The target is an AlpA family phage regulatory protein from Micromonospora.

Target sequence: MGEPEVPGPLVGPGEIMDMLGVSRSRFRQIILQPYFPRPFQILQAGAIWLRSDVEAYIRDYRRPKPPADEDEQG

Starting antibody Fv, numbered sequentially along each chain: VH: QVQLQESGGDLVKPGGSLRLSCAASGFTFSDYWMNWVRQAPGKGLEWLSSIISNGILTNYADSVKGRFTISRDNAKNSLYLQMNSLRAEDTAVYYCARERPYRSRFPVILYWGQGTLVTVSS VL: QSALTQPPSASGSPGQSVTISCTGTSSNLGPHNPVSWYQQHPGKAPKLMIYENSKRPSGVPDRFSGSKSGNTASLTVSGLQAEDEADYFCSSLVTPYIYVFGGGTKLTVL

Structure prediction before any mutation:
Amino acid sequence: MGEPEVPGPLVGPGEIMDMLGVSRSRFRQIILQPYFPRPFQILQAGAIWLRSDVEAYIRDYRRPKPPADEDEQG
Amino acid sequence: QVQLQESGGDLVKPGGSLRLSCAASGFTFSDYWMNWVRQAPGKGLEWLSSIISNGILTNYADSVKGRFTISRDNAKNSLYLQMNSLRAEDTAVYYCARERPYRSRFPVILYWGQGTLVTVSS
Amino acid sequence: QSALTQPPSASGSPGQSVTISCTGTSSNLGPHNPVSWYQQHPGKAPKLMIYENSKRPSGVPDRFSGSKSGNTASLTVSGLQAEDEADYFCSSLVTPYIYVFGGGTKLTVL
Repeated sequence: MGEPEVPGPLVGPGEIMDMLGVSRSRFRQIILQPYFPRPFQILQAGAIWLRSDVEAYIRDYRRPKPPADEDEQG
Repeated sequence: QVQLQESGGDLVKPGGSLRLSCAASGFTFSDYWMNWVRQAPGKGLEWLSSIISNGILTNYADSVKGRFTISRDNAKNSLYLQMNSLRAEDTAVYYCARERPYRSRFPVILYWGQGTLVTVSS
Repeated sequence: QSALTQPPSASGSPGQSVTISCTGTSSNLGPHNPVSWYQQHPGKAPKLMIYENSKRPSGVPDRFSGSKSGNTASLTVSGLQAEDEADYFCSSLVTPYIYVFGGGTKLTVL
């Protein structure tokens, strides 16, 4: 008997809104952008994502990590 | 070897209905999102519809929304397109199409069937 | 009308390079809308040549290249060969679920 493969940690809309620091209205816009990851699964209760996919999205597409004292100094 | 085979294309009169089928083999059908794309004779491609692997979510182009219904039967490895209220402008070759695996960074249609011709004419 | 605009035709002689454009809007072919390109020979299904703007699937020769600037994507076919004579279509991912296509360009090898 082999070990079943389990997906990594899963997140729903509430968790993602917390991870991104965004309102529900902004979240709804973000998930329609083509570079936002597709859900791991869509259930009648709602969509679920892999946490790792959302983390990759944040790393790759949310505001670039600038050097601390350059562009953001405003 | 991924294979997609469309069938059910026919000559129909305007206002009529037709059901297209697509038989899939060479991959685990239930793991993939599926699409319908059409091509009018001598014209470009038009994406029509998609359905996710478990069938719960479907999407449609505005040109066919309300008239066409995508469905799938994972036990039969089959994709369907029910076409109602057909119009002359629906005349096209209809392709069944599979995307890359869902874990790809961006979705893209990779495999296409040979197509089935639908002609809507008086 | 196609959602993306391509020239209806393009041509070149064997060994030359040809570039085919594909223009959309900021909402359907912007910086973050990945573009794909398909080759279609007469009577055949389309074949994926480029995805994610510039990546080639396995088995596609490196003389096919893709790029994007502003709201315009480009397919360049270098070292033209007779078998490159075909229709070429661009496609863009508009949401994670929805695609649009260009109207196609007939490439003739002279």

All structures and binding effects described here were predicted by computation, and none was measured in a laboratory.

The first candidate, heavy-chain I52S, was favored by the calculation and became the parent, the design to beat. In CDR-H2, the isoleucine had packed against I42 on a target strand, which the serine only grazed. Heavy-chain W33 now reached target I42 and light-chain H32 met target Y61, while heavy-chain R103 lost its salt bridge to target D53. The smaller side chain may have let neighboring residues settle more comfortably against the target.

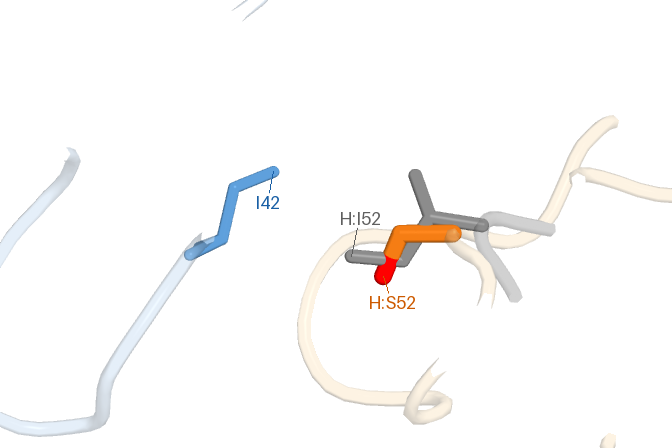
Heavy-chain I52S beside target I42, with the old side chain in gray, the new one in orange and the target's residues in blue. Dashes in these pictures mark polar contacts in a single prediction; the description keeps to bonds found in a majority of the models.

Heavy-chain P107L, in CDR-H3, was disfavored. Leucine lay against target R38 just as proline had, but light-chain H32 lost contact with target Y61. Proline is compact and restricts the backbone, so replacing it may have altered the loop's shape without adding a useful contact.

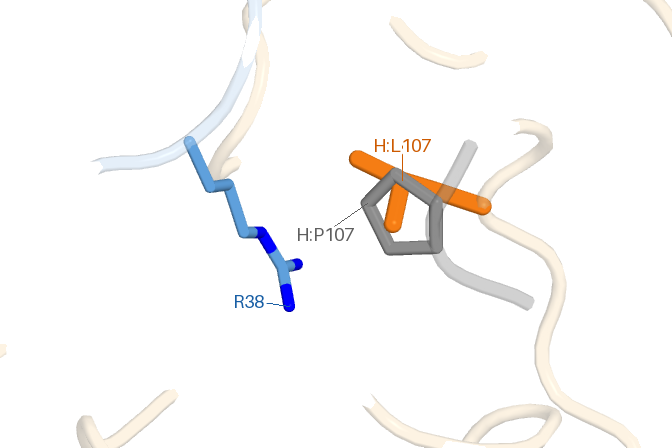
Heavy-chain P107L beside target R38.

The calculation strongly disfavored light-chain L93F. The parent's leucine, in CDR-L3, rested on P34 in a target loop. With phenylalanine there was no reliable prediction of how the two proteins met, so the new contacts were unknown. A rigid aromatic ring may have been a poor fit for the space that leucine occupied.

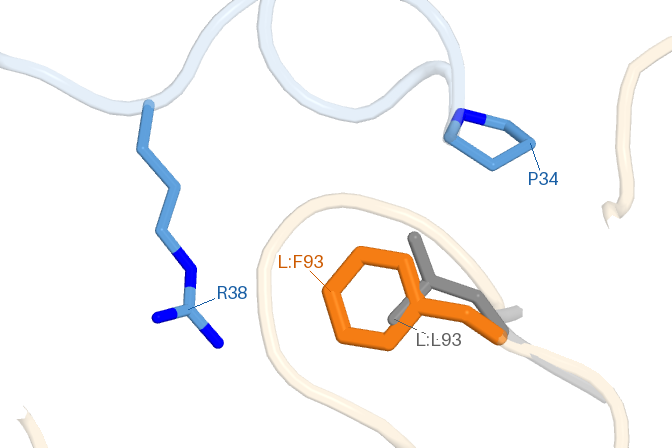
Light-chain L93F laid onto the parent's pose, with target P34 and R38.

Heavy-chain Y102N was favored, and this candidate took over as the parent. The CDR-H3 tyrosine had packed on target P39 and F40 and hydrogen-bonded to their backbone, whereas asparagine made no consistent contact with the target. The contacts did not explain the gain, though it suggested that a residue can touch the target extensively without helping.

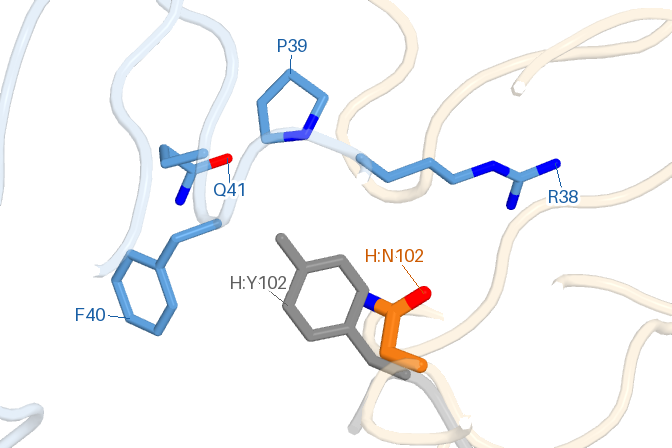
Heavy-chain Y102N near target R38, P39, F40 and Q41.

With heavy-chain L57S, the calculation showed no real preference, and the parent kept its leucine. Both side chains sat against target I42 from CDR-H2. Since a small polar residue did about as well, leucine's hydrophobic bulk seemed to contribute little here.

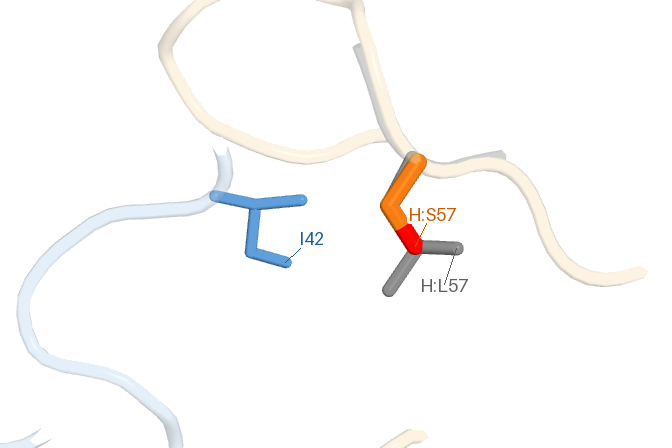
Heavy-chain L57S beside target I42.

Light-chain V94P was disfavored by the calculation. Valine and proline alike only brushed target L32 and P34, and the differences appeared elsewhere in CDR-L3. Light-chain L93 came off target P34, and light-chain Y97 traded its contact with target R38 for one with target L32. Proline's backbone constraint probably shifted the neighbors that did the packing.

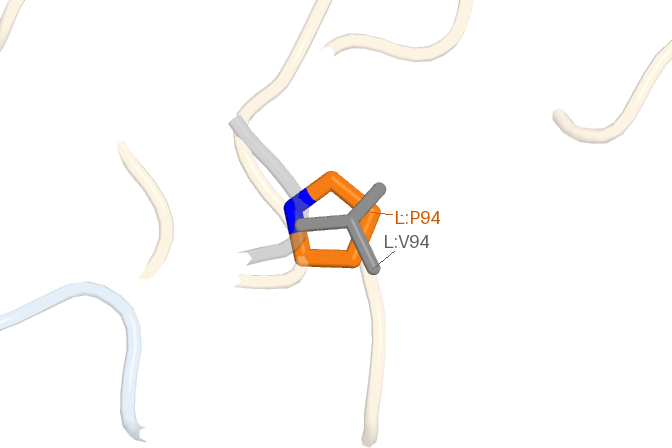
Light-chain V94P, with no target residue close enough to be drawn.

Next came light-chain T95I, which was heavily disfavored. The CDR-L3 threonine had nestled against L32 on a target helix, and the isoleucine candidate could not be placed on the target with confidence. A more hydrophobic residue might seem a natural partner for leucine, but threonine's smaller size or its hydroxyl may have mattered more.

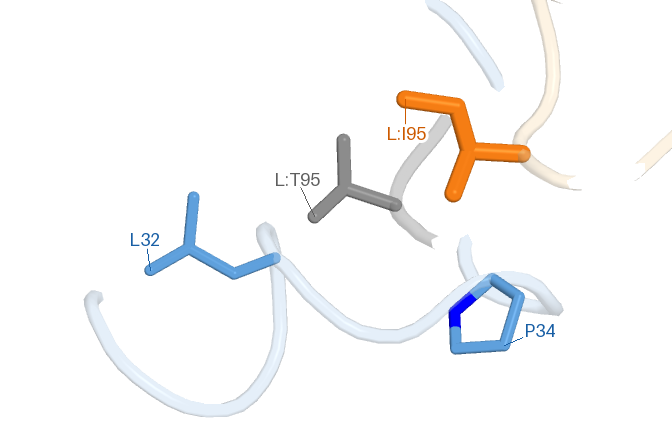
Light-chain T95I near target L32 and P34.

The change light-chain P96D was disfavored by a wide margin. From CDR-L3, proline had packed on target L32, Q33 and P34, with a backbone hydrogen bond to target R38. Aspartate kept that bond and the contact with target P34, packed on target R38 and added a backbone-to-backbone hydrogen bond with target L32, but no longer packed on target L32 or Q33.

Nearby, heavy-chain F106 gained target P34, while light-chain Y97 lost target R38 and P39 and light-chain H32 lost target Y61. Giving up the proline ring likely disturbed the fit, and a partly buried charge may have added to the cost.

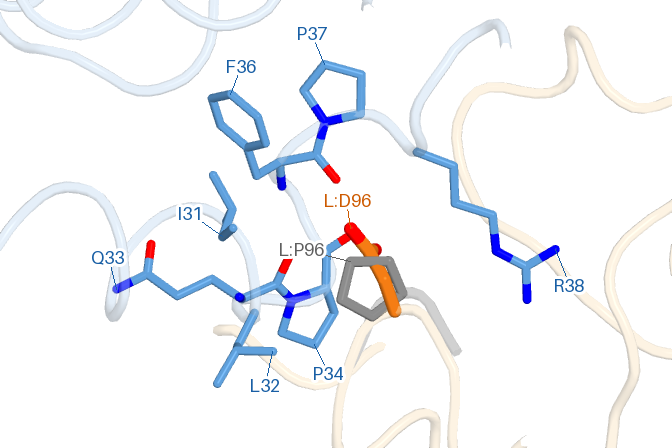
Light-chain P96D with the target stretch from I31 to R38.

Heavy-chain L57I was strongly disfavored. Isoleucine still touched target I42, as leucine had, but the surrounding heavy-chain contacts thinned: W33 lost target I42, I56 lost target L43, and N54 lost a hydrogen bond to target Q41. Because serine had been tolerated, the likely problem was isoleucine's branch next to the backbone, which neither leucine nor serine has.

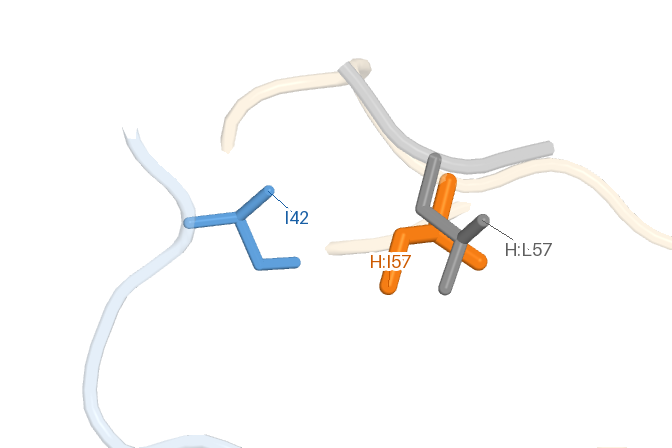
Heavy-chain L57I beside target I42.

The calculation came down heavily against heavy-chain P107W. Tryptophan packed on target R38 like the proline it replaced, so the contacts offered no clear explanation. Together with the leucine candidate, the result suggested a position that needed proline's shape and coped worse as the side chain grew.

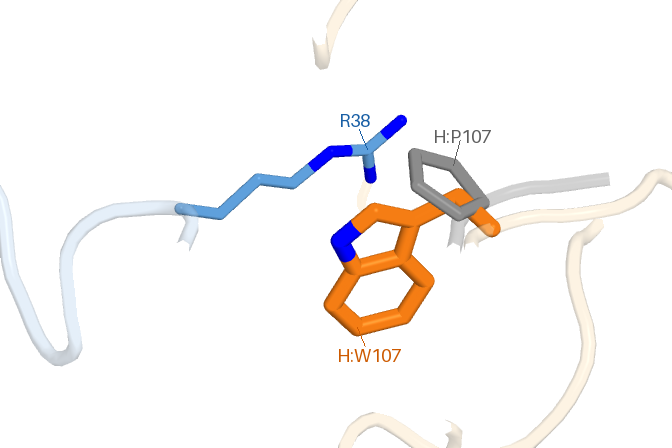
Heavy-chain P107W beside target R38.

Light-chain T95D was also strongly disfavored. In place of threonine's contact with target L32, there was no trustworthy model of the complex to inspect. A carboxylate is a poor partner for leucine, but charge could not account for the isoleucine result as well. The position seemed to depend on threonine's particular mix of small size and uncharged polarity.

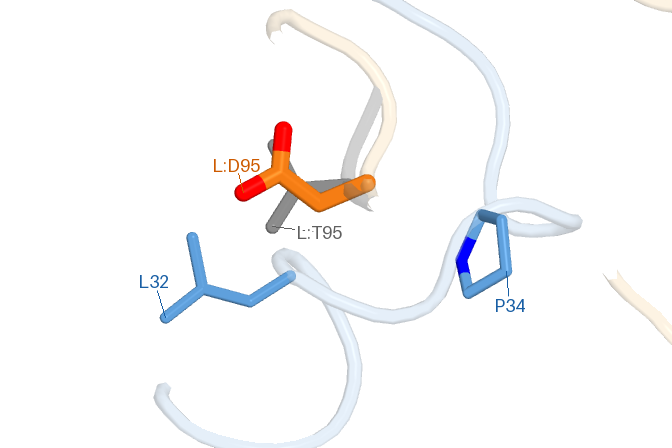
Light-chain T95D near target L32 and P34.

For heavy-chain F106D, the calculation favored the parent. The CDR-H3 phenylalanine had lain against Y35 in the target loop, while aspartate found no lasting partner. Heavy-chain R105 picked up a contact with target P37, but this apparently did not make up for losing the packing between two aromatic rings.

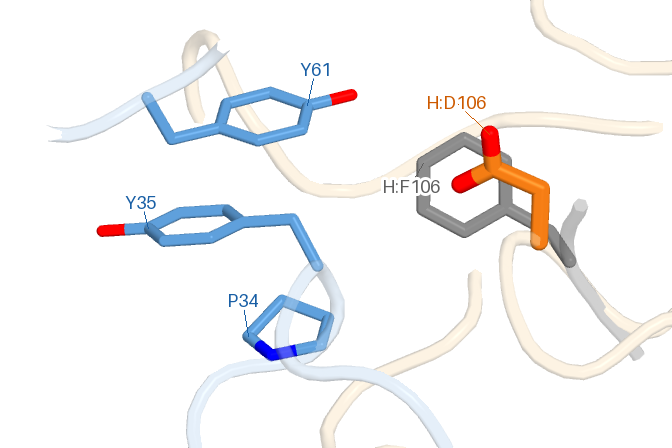
Heavy-chain F106D near target P34, Y35 and Y61.

Heavy-chain S52V was disfavored. Valine restored packing on target I42, which serine hardly reached, yet heavy-chain W33 lost target I42 and light-chain Y97 lost target R38. This echoed the original isoleucine: a branched hydrophobic side chain here made a contact of its own, seemingly at the expense of the wider fit.

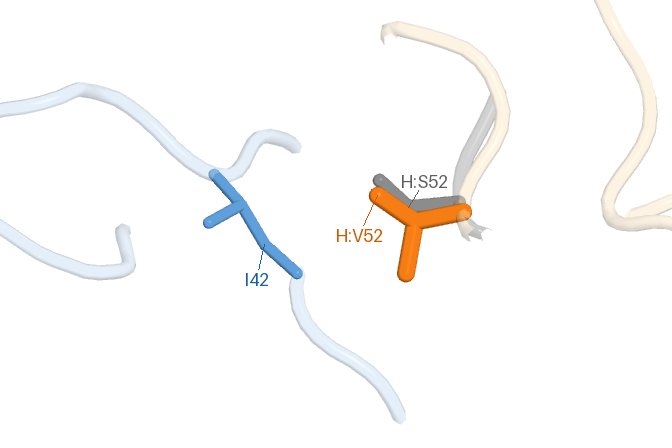
Heavy-chain S52V beside target I42.

The calculation disfavored light-chain L93H. Histidine only skimmed target P34, where leucine had packed properly, although light-chain N33 gained a contact with that proline. With both histidine and phenylalanine doing worse, the site appeared to suit a flexible aliphatic side chain better than a flat ring.

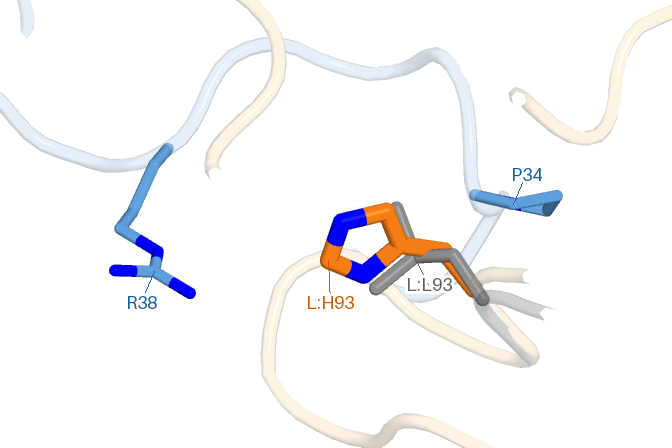
Light-chain L93H near target P34 and R38.

Light-chain Y97F was neither favored nor disfavored, and the parent stayed as it was. Phenylalanine preserved tyrosine's packing on target R38 and P39, and light-chain P96 gained a contact with target I31. The ring seemed to do the work at this CDR-L3 position, with little help from the hydroxyl.

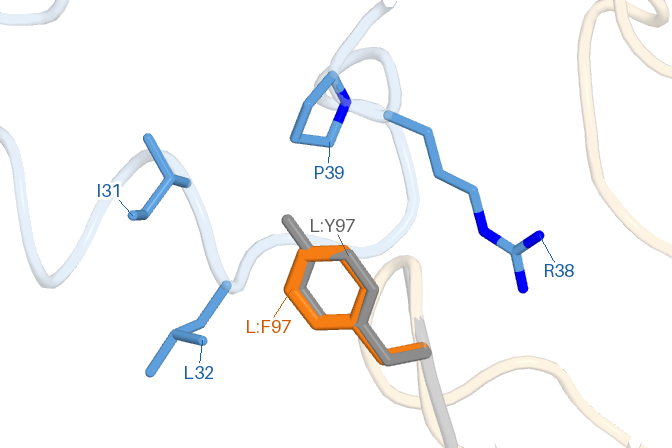
Light-chain Y97F with target I31, L32, R38 and P39.

Heavy-chain W33Y was favored by the calculation and was carried into a new parent. In CDR-H1, tryptophan had touched both R38 and I42 on the target, while tyrosine kept only R38. An aromatic ring is a good partner for arginine, and the smaller one may have fitted more easily, though the contacts alone did not show why. The tryptophan's contact with target I42 was evidently dispensable.

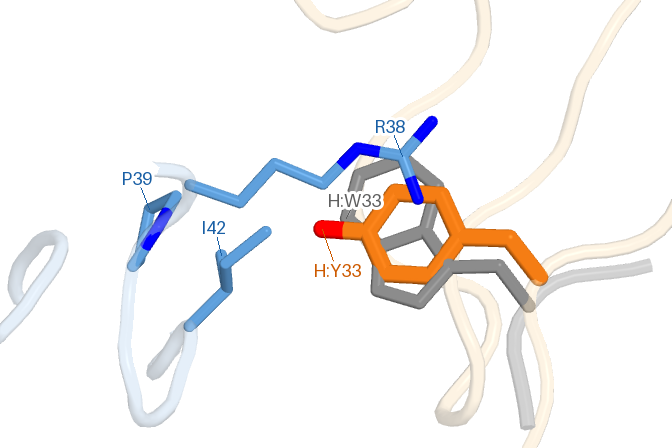
Heavy-chain W33Y with target R38, P39 and I42.

Light-chain P96N was disfavored. Asparagine retained proline's packing on target L32, Q33 and P34 and the backbone hydrogen bond to target R38. It also added hydrogen bonds to the backbone of target I31, L32 and F36. However, light-chain Y97 lost target P39 while gaining target L32, and light-chain H32 lost target Y61. As with aspartate, new hydrogen bonds did not seem to compensate for the loop shape that proline provided.

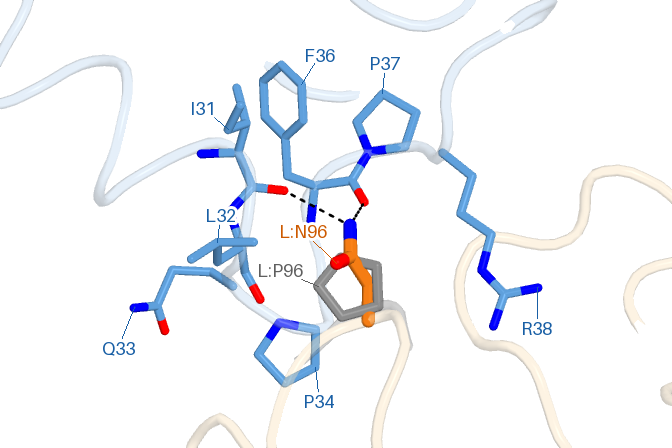
Light-chain P96N with the target stretch from I31 to R38.

The best design overall carried three heavy-chain changes: I52S, Y102N and W33Y. The calculation strongly favored it over the starting antibody and modelled its interface with confidence.

Its sequence: VH: QVQLQESGGDLVKPGGSLRLSCAASGFTFSDYYMNWVRQAPGKGLEWLSSISSNGILTNYADSVKGRFTISRDNAKNSLYLQMNSLRAEDTAVYYCARERPNRSRFPVILYWGQGTLVTVSS VL: QSALTQPPSASGSPGQSVTISCTGTSSNLGPHNPVSWYQQHPGKAPKLMIYENSKRPSGVPDRFSGSKSGNTASLTVSGLQAEDEADYFCSSLVTPYIYVFGGGTKLTVL

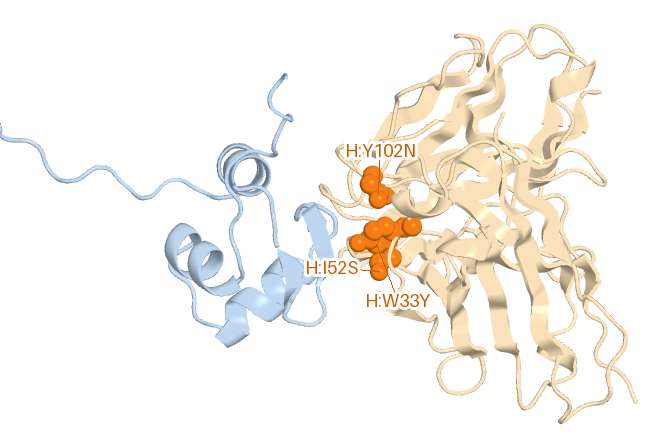
The final complex, with the target in pale blue, the binder in pale orange and the side chains that differ from the start as orange spheres.

The predictions favored a binder that closely fitted the target from L32 to P39. On the light chain, that meant threonine at 95 against target L32, leucine at 93 against target P34, and proline at 96 across target L32, Q33 and P34. An aromatic ring at light-chain 97, either tyrosine or phenylalanine, covered target R38 and P39. Target Y35 was best met by the phenylalanine at heavy-chain 106, with light-chain H32 alongside it and also reaching target Y61.

Target R38 was a hub, with tyrosine at heavy-chain 33 and proline at heavy-chain 107 packed against it and a salt bridge from heavy-chain E99. Heavy-chain R105 formed another salt bridge, to target D60, though neither charged pair was tested by a change. Around target I42, heavy-chain N54, I56 and L57 supplied the contacts, and the predictions favored a small serine at heavy-chain 52 and either leucine or serine at 57. At heavy-chain 102, they preferred an asparagine with no steady contact to a tyrosine that touched the target.

The calculation argued against replacing light-chain T95, light-chain P96 or heavy-chain P107, and against adding a proline at light-chain 94. It also disfavored rings at light-chain 93, branching next to the backbone at heavy-chain 52 and 57, and aspartate facing target L32, P34 or Y35. Each favored change made a side chain smaller and gave up some direct contact, so predicted binding appeared to depend more on overall fit than on touching more of the target.